# Nanobody mutants against a Pseudomonadota transcriptional regulator

The target is a transcriptional regulator from Pseudomonadota, or possibly one domain of it.

Target sequence: MEALERGQTPDAYFGIGFADLPQLLSTFTPRRWELLKCLSERGPMAVAELARALGRDYKNVHGDIAALSAWMAVARDADGRVSVPWDELDLRVPLQHQAA

Starting nanobody, numbered sequentially along the chain: QVQLQESGGGLVQAGGSLRLSCAVSGSSISNFSLGWYRQAPGKQREFVASIKRSGSANYRDSVKGRFTISRDNAKNTVYLQMNSLKPEDTAVYYCNALDVSNSGGPPLEEYWGQGTQVTVSS

A model of the two together, with the target as the first chain:
């Protein structure tokens, strides 16, 4: 499977590096992962639509969208719809301190 | 610069088919998540279909099973095959591209075409 990627068009993914695991976990909470999965599976929609689909309060979903957009995990189009345009997110946490 | 040009619209009887094309210039479509949107007179533009770089596609519920989005990297073109057309599919159809490359430019930059009219008569 992995061998099929050599010599191919690069996969559509977005890499996010975190300083440590607490940063990753506080950014990508279980509720935010549920949001990402729903949005990725259903395609572009308004934030109010997403809140209804998740059964969550609009203000909290709007806040999660803002946080995820700051990391570019979620995109917003010219009409205000949100989406997950990436095929996968590549989340990285170093276990060893990186020398400067 | 990236430009998108739609074609293939026209007048068709209900139950008929059309295939829309969106030719992309200025960049490879392999850099984009691509989509089709539509706008009927007096309505907001609405999502129709999207296709990620992997080929994973999403559709508006009302078009699932009738419309198929596809991409042809060799022709640098995205398509929307529209079957079993209904009068409510009448709209201007727009091609959309969202830059998902990690290649140093601004990520998630959005591009739109000028649209092509689809009219479905009953």
């Amino acid at each position: 499977m992995e061998a099929l990627e050599r010599g191919q068009t690069p996969d559509a993914y977005f890499g996010i590096g975190f300083a440590d695991l607490p940063q990753l976990l506080s950014t990508f909470t279980p509720r935010r992962w549920e949001l990402l999965k729903c949005l990725s599976e259903r395609g572009p929609m308004a934030v109010a639509e997403l809140a209804r689909a998740l059964g969550r309060d609009y203000k909290n979903v709007h806040g999660d969208i803002a946080a995820l957009s700051a990391w570019m995990a979620v995109a917003r189009d010219a009409d205000g719809r949100v989406s997950v345009p990436w095929d996968e997110l590549d989340l990285r946490v170093p276990l060893q301190h990186q020398a400067a | 610069q990236v430009q998108l040009q739609e074609s293939g619209g026209g007048l068709v009887q209900a139950g008929g088919s059309l295939r829309l094309s969106c030719a992309v210039s200025g960049s490879s479509i392999s850099n984009f998540s691509l989509g089709w949107y539509r706008q009927a007179p007096g309505k907001q533009r609405e999502f129709v279909a999207s296709i990620k770089r992997s080929g994973s596609a999403n559709y508006r519920d009302s078009v699932k099973g009738r419309f198929t989005i596809s991409r042809d990297n060799a022709k640098n073109t995205v398509y929307l095959q529209m079957n079993s057309l209904k009068p409510e599919d009448t709209a201007v159809y727009y091609c959309n591209a969202l830059d998902v490359s990690n290649s140093g430019g601004p990520p998630l930059e959005e591009y739109w075409g000028q649209g092509t009219q689809v009219t479905v008569s009953s």

All structures here, and the effects judged from their interfaces, are computed rather than measured.

## 1. S54R/S103R/E110R

What happens with arginine at CDR2 position 54 and CDR3 positions 103 and 110?

The mutant ranks far lower than the parent sequence and cannot be placed reliably on the target. In the parent, S54 hydrogen-bonds to target D87, S103 has no stable partner, and E110 lies against target D77 while bonding to the A78 backbone. Arginine suits those aspartates in charge, but may be too long for the serine's place.

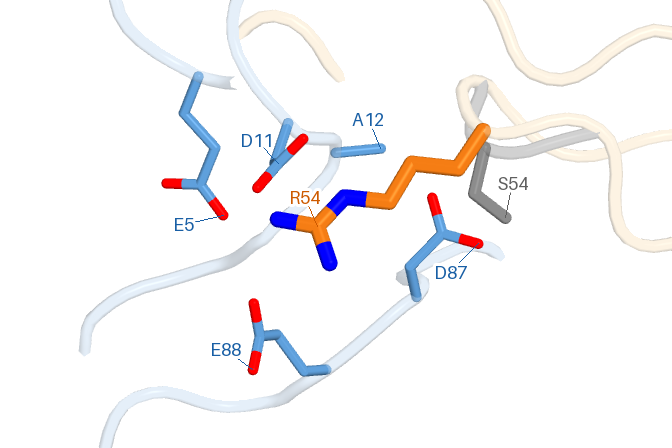
S54R overlaid on the parent's pose near target D87 and E88, with the old side chain gray, the new one orange and target residues blue. Here and below, any dashes link polar atoms that lie close in one sampled model; the text goes by what most predictions agree on, which may be fewer bonds.

## 2. P106S

How does serine fare in place of the CDR3 proline at 106?

Binding is predicted to weaken sharply, and the pose becomes uncertain. P106 has no lasting target contact, so contacts do not explain this. Its rigid ring may help shape the loop.

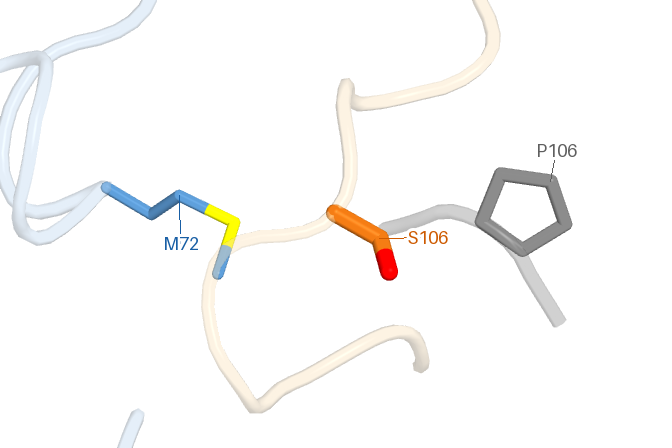
P106S overlaid on the parent's pose beside target M72.

## 3. S30L/R53N/N102I

What follows from one change in each CDR?

This mutant ranks much lower, with no dependable binding mode. S30 makes no regular contact, but R53 rests on target A12 and hydrogen-bonds to the P10 backbone, while N102 bonds to the target's Y13 backbone. Shortening one side chain and making the other nonpolar could release this target loop, though the changes cannot be separated.

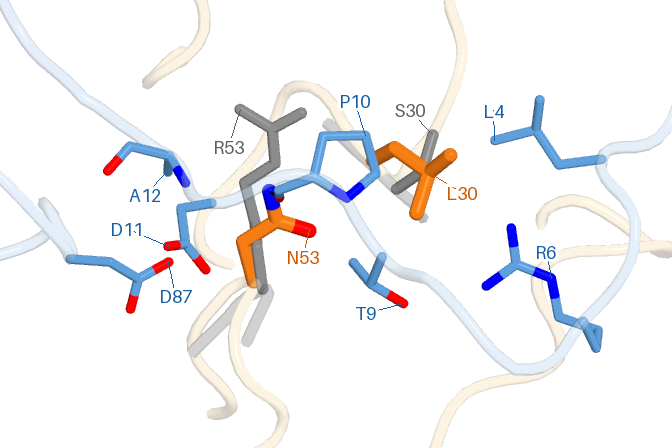
R53N and S30L with target T9, P10, D11 and A12.

## 4. N58H

What does histidine do at CDR2 position 58?

It is predicted to weaken binding. N58 hydrogen-bonds to the backbone of target E41 and touches G43. H58 bonds to the S40 backbone instead and lies against R42 and G43, while the binder's K52 loses its bond to the target's W86 backbone. The ring may fit this helix end only at a cost nearby.

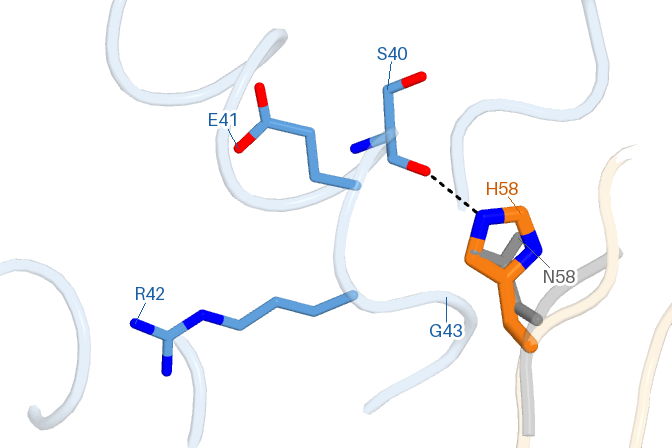
N58H beside target S40, E41, R42 and G43.

## 5. S33R/K52I/E110D

How do these CDR1, CDR2 and CDR3 changes act together?

They rank far below the parent, and no trustworthy pose emerges. S33 only grazes target P85, and E110 sits by target D77 and A78. K52, however, hydrogen-bonds to target S40 and the V84 and W86 backbones, and lies against D87. Isoleucine's side chain cannot make such bonds, so K52I is a plausible but unproven cause.

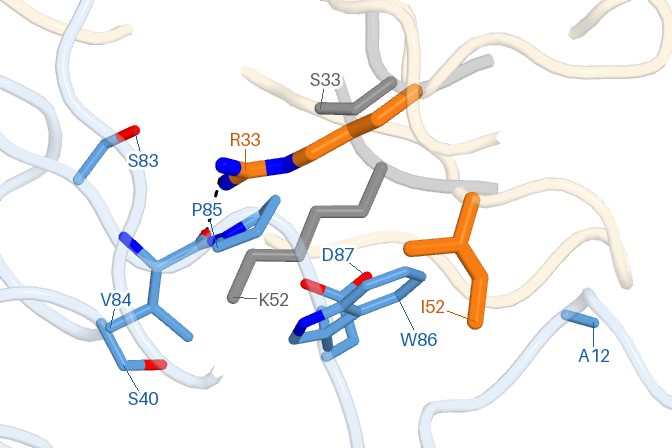
K52I and S33R with target S40, V84, P85, W86 and D87.

## 6. R53N/S56L

What is the effect of this CDR2 pair?

Predicted binding weakens greatly, leaving the placement unresolved. S56 has no consistent partner, whereas R53 reaches target P10 and A12. Mutant 3 also carries R53N, which suggests that asparagine is too short here, although it is never tested alone.

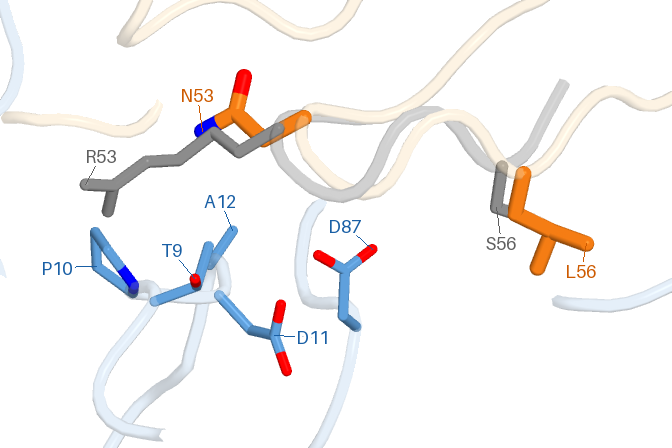
R53N and S56L near target P10, A12 and D87.

## 7. S33N/N58Y/E110R

Where does this combination, spanning all three CDRs, rank?

It ranks about level with the parent, which is kept. N33 turns a faint contact with target P85 into a hydrogen bond to its backbone. Y58 trades the target's E41 backbone for that of S40 and covers R42, G43 and P44. R110 removes the like-charge pairing with target D77 and bonds to the R76 backbone instead of A78.

In the framework, Y37 moves from target R81 to D77, and F47 picks up R81. R45 loses its backbone bond to that residue, and the binder's K52 no longer rests on target D87. Gains and losses appear to cancel.

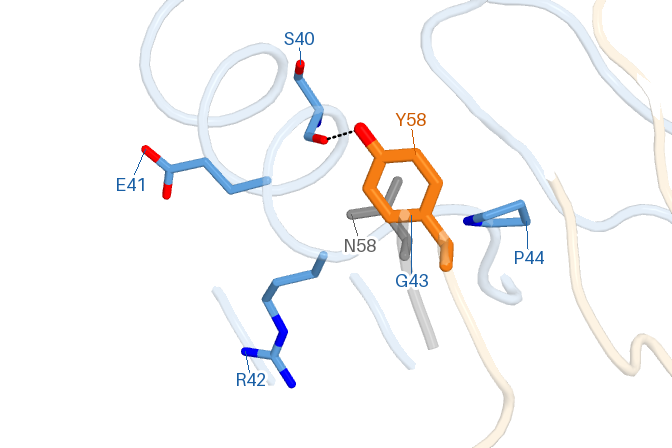
N58Y alongside target residues S40 to P44.

## 8. L108I

What happens when CDR3's L108 becomes its isomer?

The mutant ranks far lower and lacks a credible pose. L108 nestles against target M72, A75 and W86. Isoleucine is similarly hydrophobic but branches closer to the backbone, so shape probably matters at this patch or within the loop.

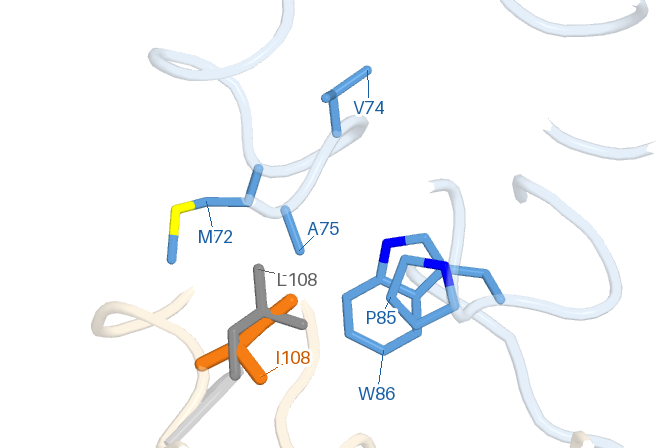
L108I with target M72, A75, P85 and W86.

## 9. K52T/S54K

What comes of moving CDR2's lysine from 52 to 54?

Much weaker binding is predicted, with no settled placement. Threonine is probably too short to bridge target S40, V84 and W86 as K52 does, and lysine may not reproduce S54's close hydrogen bonding to target D87. Either change could be responsible.

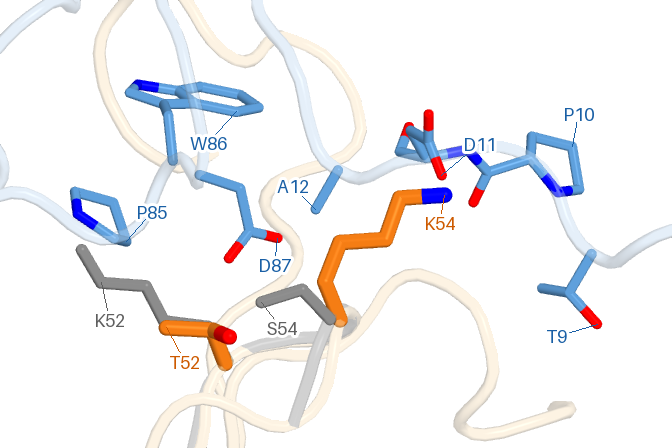
K52T and S54K overlaid on the parent's pose near target P85, W86 and D87.

## 10. S50D/N58F/E110P

How does the nanobody respond to two CDR2 changes and a CDR3 proline?

It ranks well below the parent, and its position on the target is unreliable. D50 adds charge where serine brushes target P44, F58 lacks the polar group that bonds to target E41, and P110 constrains the backbone near target D77 and A78. Any of these might disturb the fit.

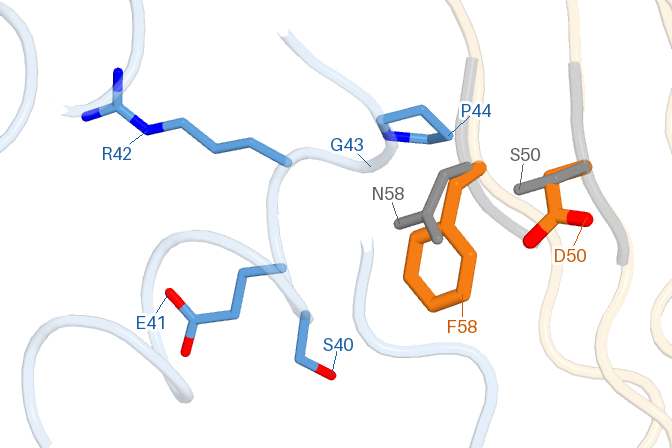
N58F and S50D overlaid on the parent's pose near target residues S40 to P44.

## 11. N58Y

What does tyrosine at CDR2 position 58 do alone?

It is predicted to weaken binding severely, and no convincing pose is found. A large ring seems hard to fit where N58 meets target E41 and G43. Mutant 7 tolerates the same tyrosine, so its other changes apparently compensate.

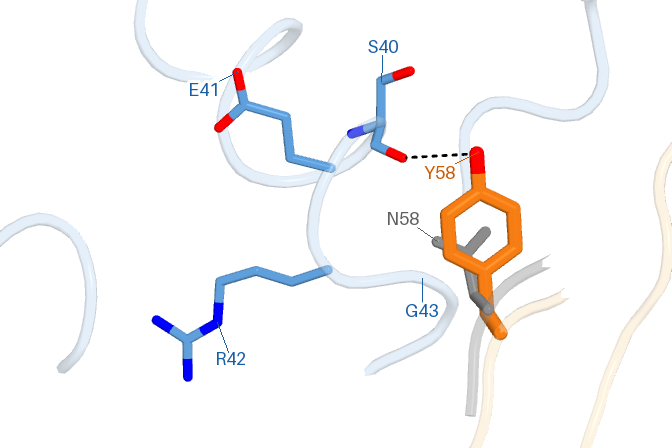
N58Y near target S40, E41, R42 and G43.

## 12. N58A/S103R

How does alanine in CDR2 combine with arginine in CDR3?

The pair ranks higher and becomes the parent sequence. A58 gives up the bond to target E41 and rests against R42, while framework F47 gains contact with target G43. R103 just reaches target E5, where serine had no partner. The binder's P106 takes over target M72 from P107, and L108 leaves target A75.

A small residue at 58 may let the surfaces settle together, but R103 could also contribute.

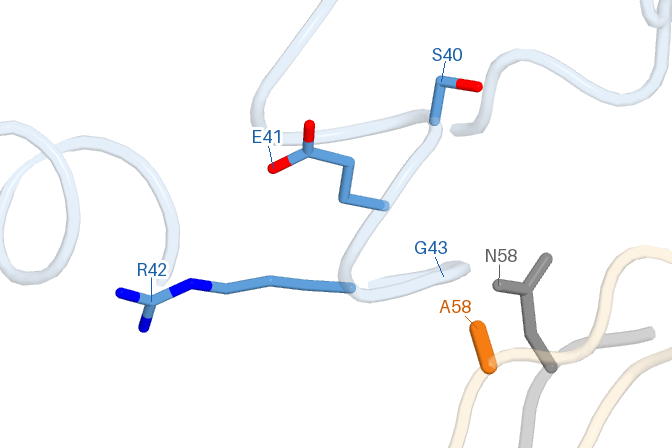
N58A next to target S40, E41, R42 and G43.

## 13. S54E

What is the result of glutamate at CDR2 position 54?

The mutant ranks far lower, without a reliable pose. S54 hydrogen-bonds to target D87 through both backbone and side chain. Glutamate replaces a small donor with a longer acid, which probably fits poorly and repels the aspartate.

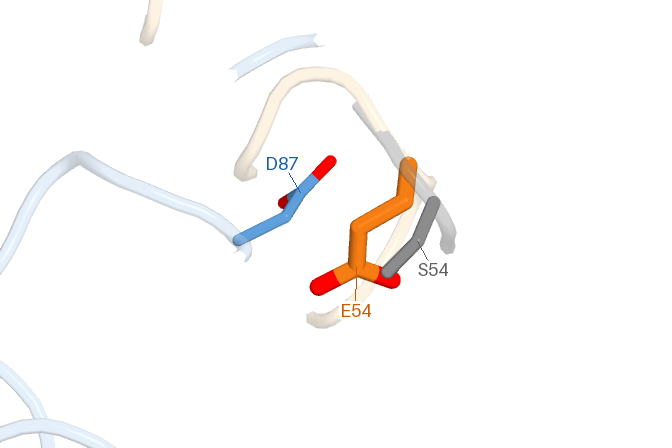
S54E beside target D87.

## 14. L98F/N102L/P107E

What do these three CDR3 changes do?

Together they are predicted to strengthen binding, and all are carried forward. F98 lies against target A75 and D77, whereas leucine touched P85. N102 by now only skims target F14, but L102 settles against both F14 and W86. E107 lightly meets target M72, where proline had no steady contact.

Elsewhere, R53 gains a bond to the target's A12 backbone, while K52 and P106 lose contact with target P85 and M72, respectively. Better nonpolar coverage is a likely explanation, though no change is isolated.

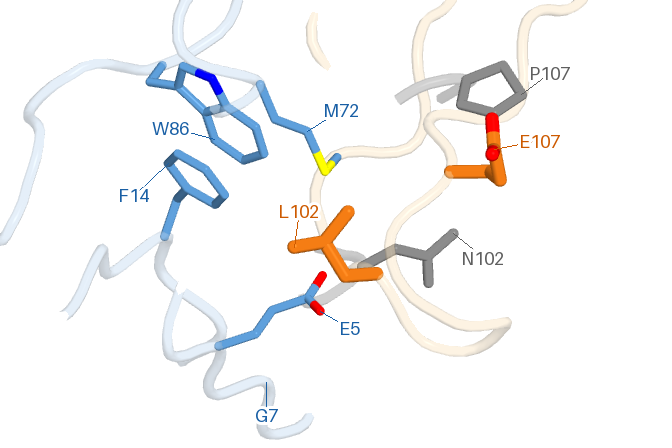
N102L and P107E with target F14, M72 and W86.

## 15. S33F

How does phenylalanine fare at CDR1 position 33?

It ranks higher, giving a new parent sequence. Serine touches only target P85, while F33 spans P44, S83 and P85. Aromatic rings stack well against prolines, and this added contact apparently outweighs the loss of the bond from the binder's K52 to the target's V84 backbone.

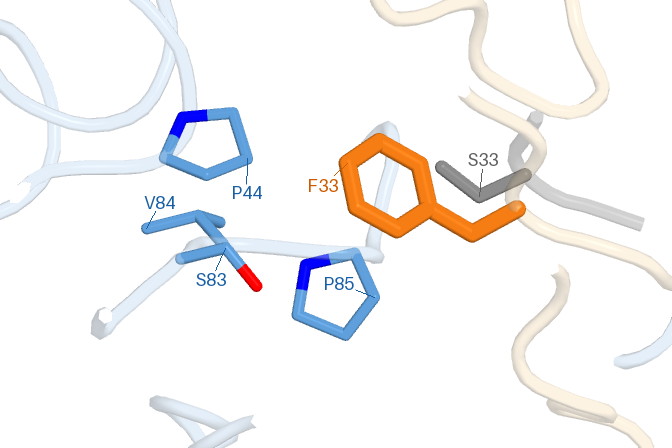
S33F with target P44, S83, V84 and P85.

## 16. S54P

What about proline at CDR2 position 54?

A large weakening of binding is predicted, and the pose is no longer dependable. Proline has neither a hydroxyl nor a backbone NH, so it cannot donate hydrogen bonds to target D87 as serine does. It may also distort the turn.

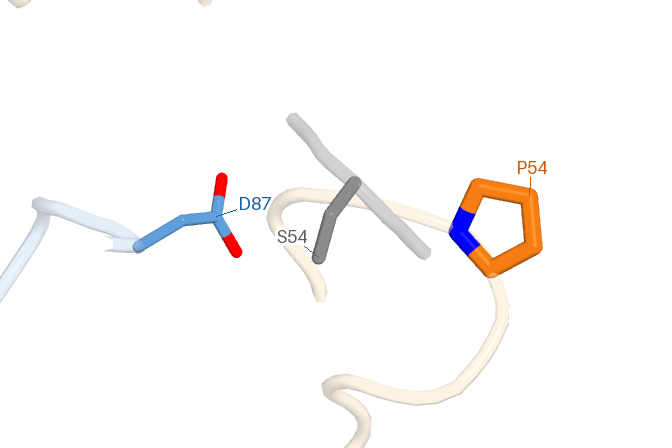
S54P overlaid on the parent's pose beside target D87.

## 17. V100Y/L108N

What follows when these two CDR3 residues become more polar?

The mutant ranks lower. Y100 keeps valine's contacts with target P85 and W86, but N108 lets go of M72 and W86. The binder's L102 also leaves target W86, and R53 loses its bond to the A12 backbone, although K52 regains target P85. Thinner hydrophobic cover around W86 is the likely cost, and either change may contribute.

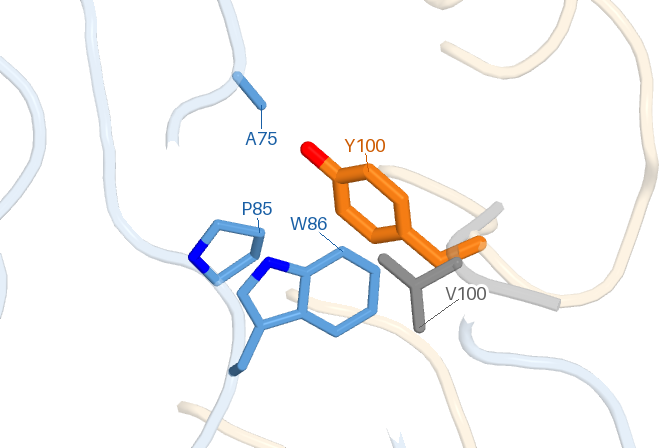
V100Y with target A75, P85 and W86.

## 18. S28N/R53Y/S54Y

How does a CDR1 asparagine perform with two CDR2 tyrosines?

This mutant ranks far lower. Position 28 has no stable contact before or after. Y53 keeps arginine's hold on target A12 and adds contact with W86 and D87, including a bond to the D87 backbone, while the binder's L108 gains target P85. Y54 retains the backbone bond to target D87 but loses the side-chain one. That loss, or the removal of R53's positive charge, may outweigh the added contacts.

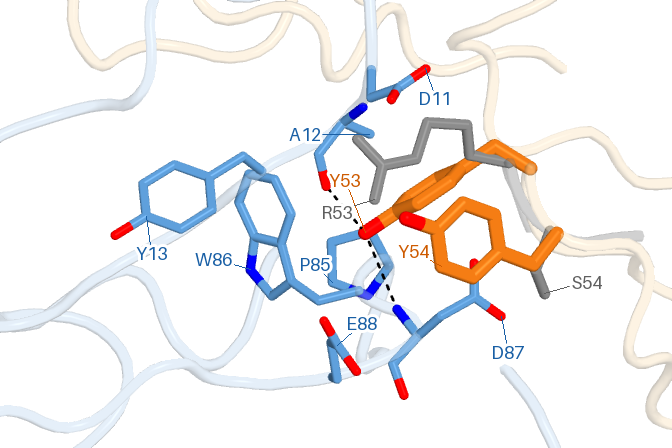
R53Y and S54Y with target A12, W86 and D87.

## What the target wants from a binder

The best design is mutant 15, which carries S33F/N58A/L98F/N102L/S103R/P107E. It ranks far higher than the start, and its interface is predicted with confidence.

Final sequence: QVQLQESGGGLVQAGGSLRLSCAVSGSSISNFFLGWYRQAPGKQREFVASIKRSGSAAYRDSVKGRFTISRDNAKNTVYLQMNSLKPEDTAVYYCNAFDVSLRGGPELEEYWGQGTQVTVSS

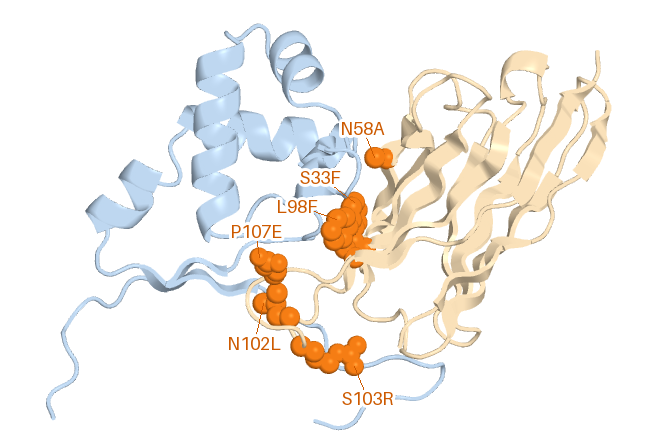
The final complex, with the target pale blue, the binder pale orange and side chains that differ from the start as orange spheres.

The predictions favor hydrophobic cover around target P85 and W86. Binder F33 spans target P44, S83 and P85, and is the only gain traced to a single change. V100, L102 and L108 surround target W86, with the leucines also reaching F14 and M72, while F98 covers target A75 and D77.

In CDR2, they favor specific polar side chains: a long K52 bonding to target S40 and W86, R53 at target A12, and a small S54 bonding to target D87. Alanine appears to suit position 58, beside target R42. The framework contributes through F47 on target G43 and P44, Y37 on R81, and R45's salt bridge to D79. Binder E110 remains near the like-charged target D77, and no tested replacement comes with a gain.

The predictions argue against replacing S54, putting rings at 58, or using isoleucine or asparagine at 108. Changes at 52 and 53 also rank poorly, though only combinations are tested. P106 appears worth keeping despite having no steady target contact in the final design.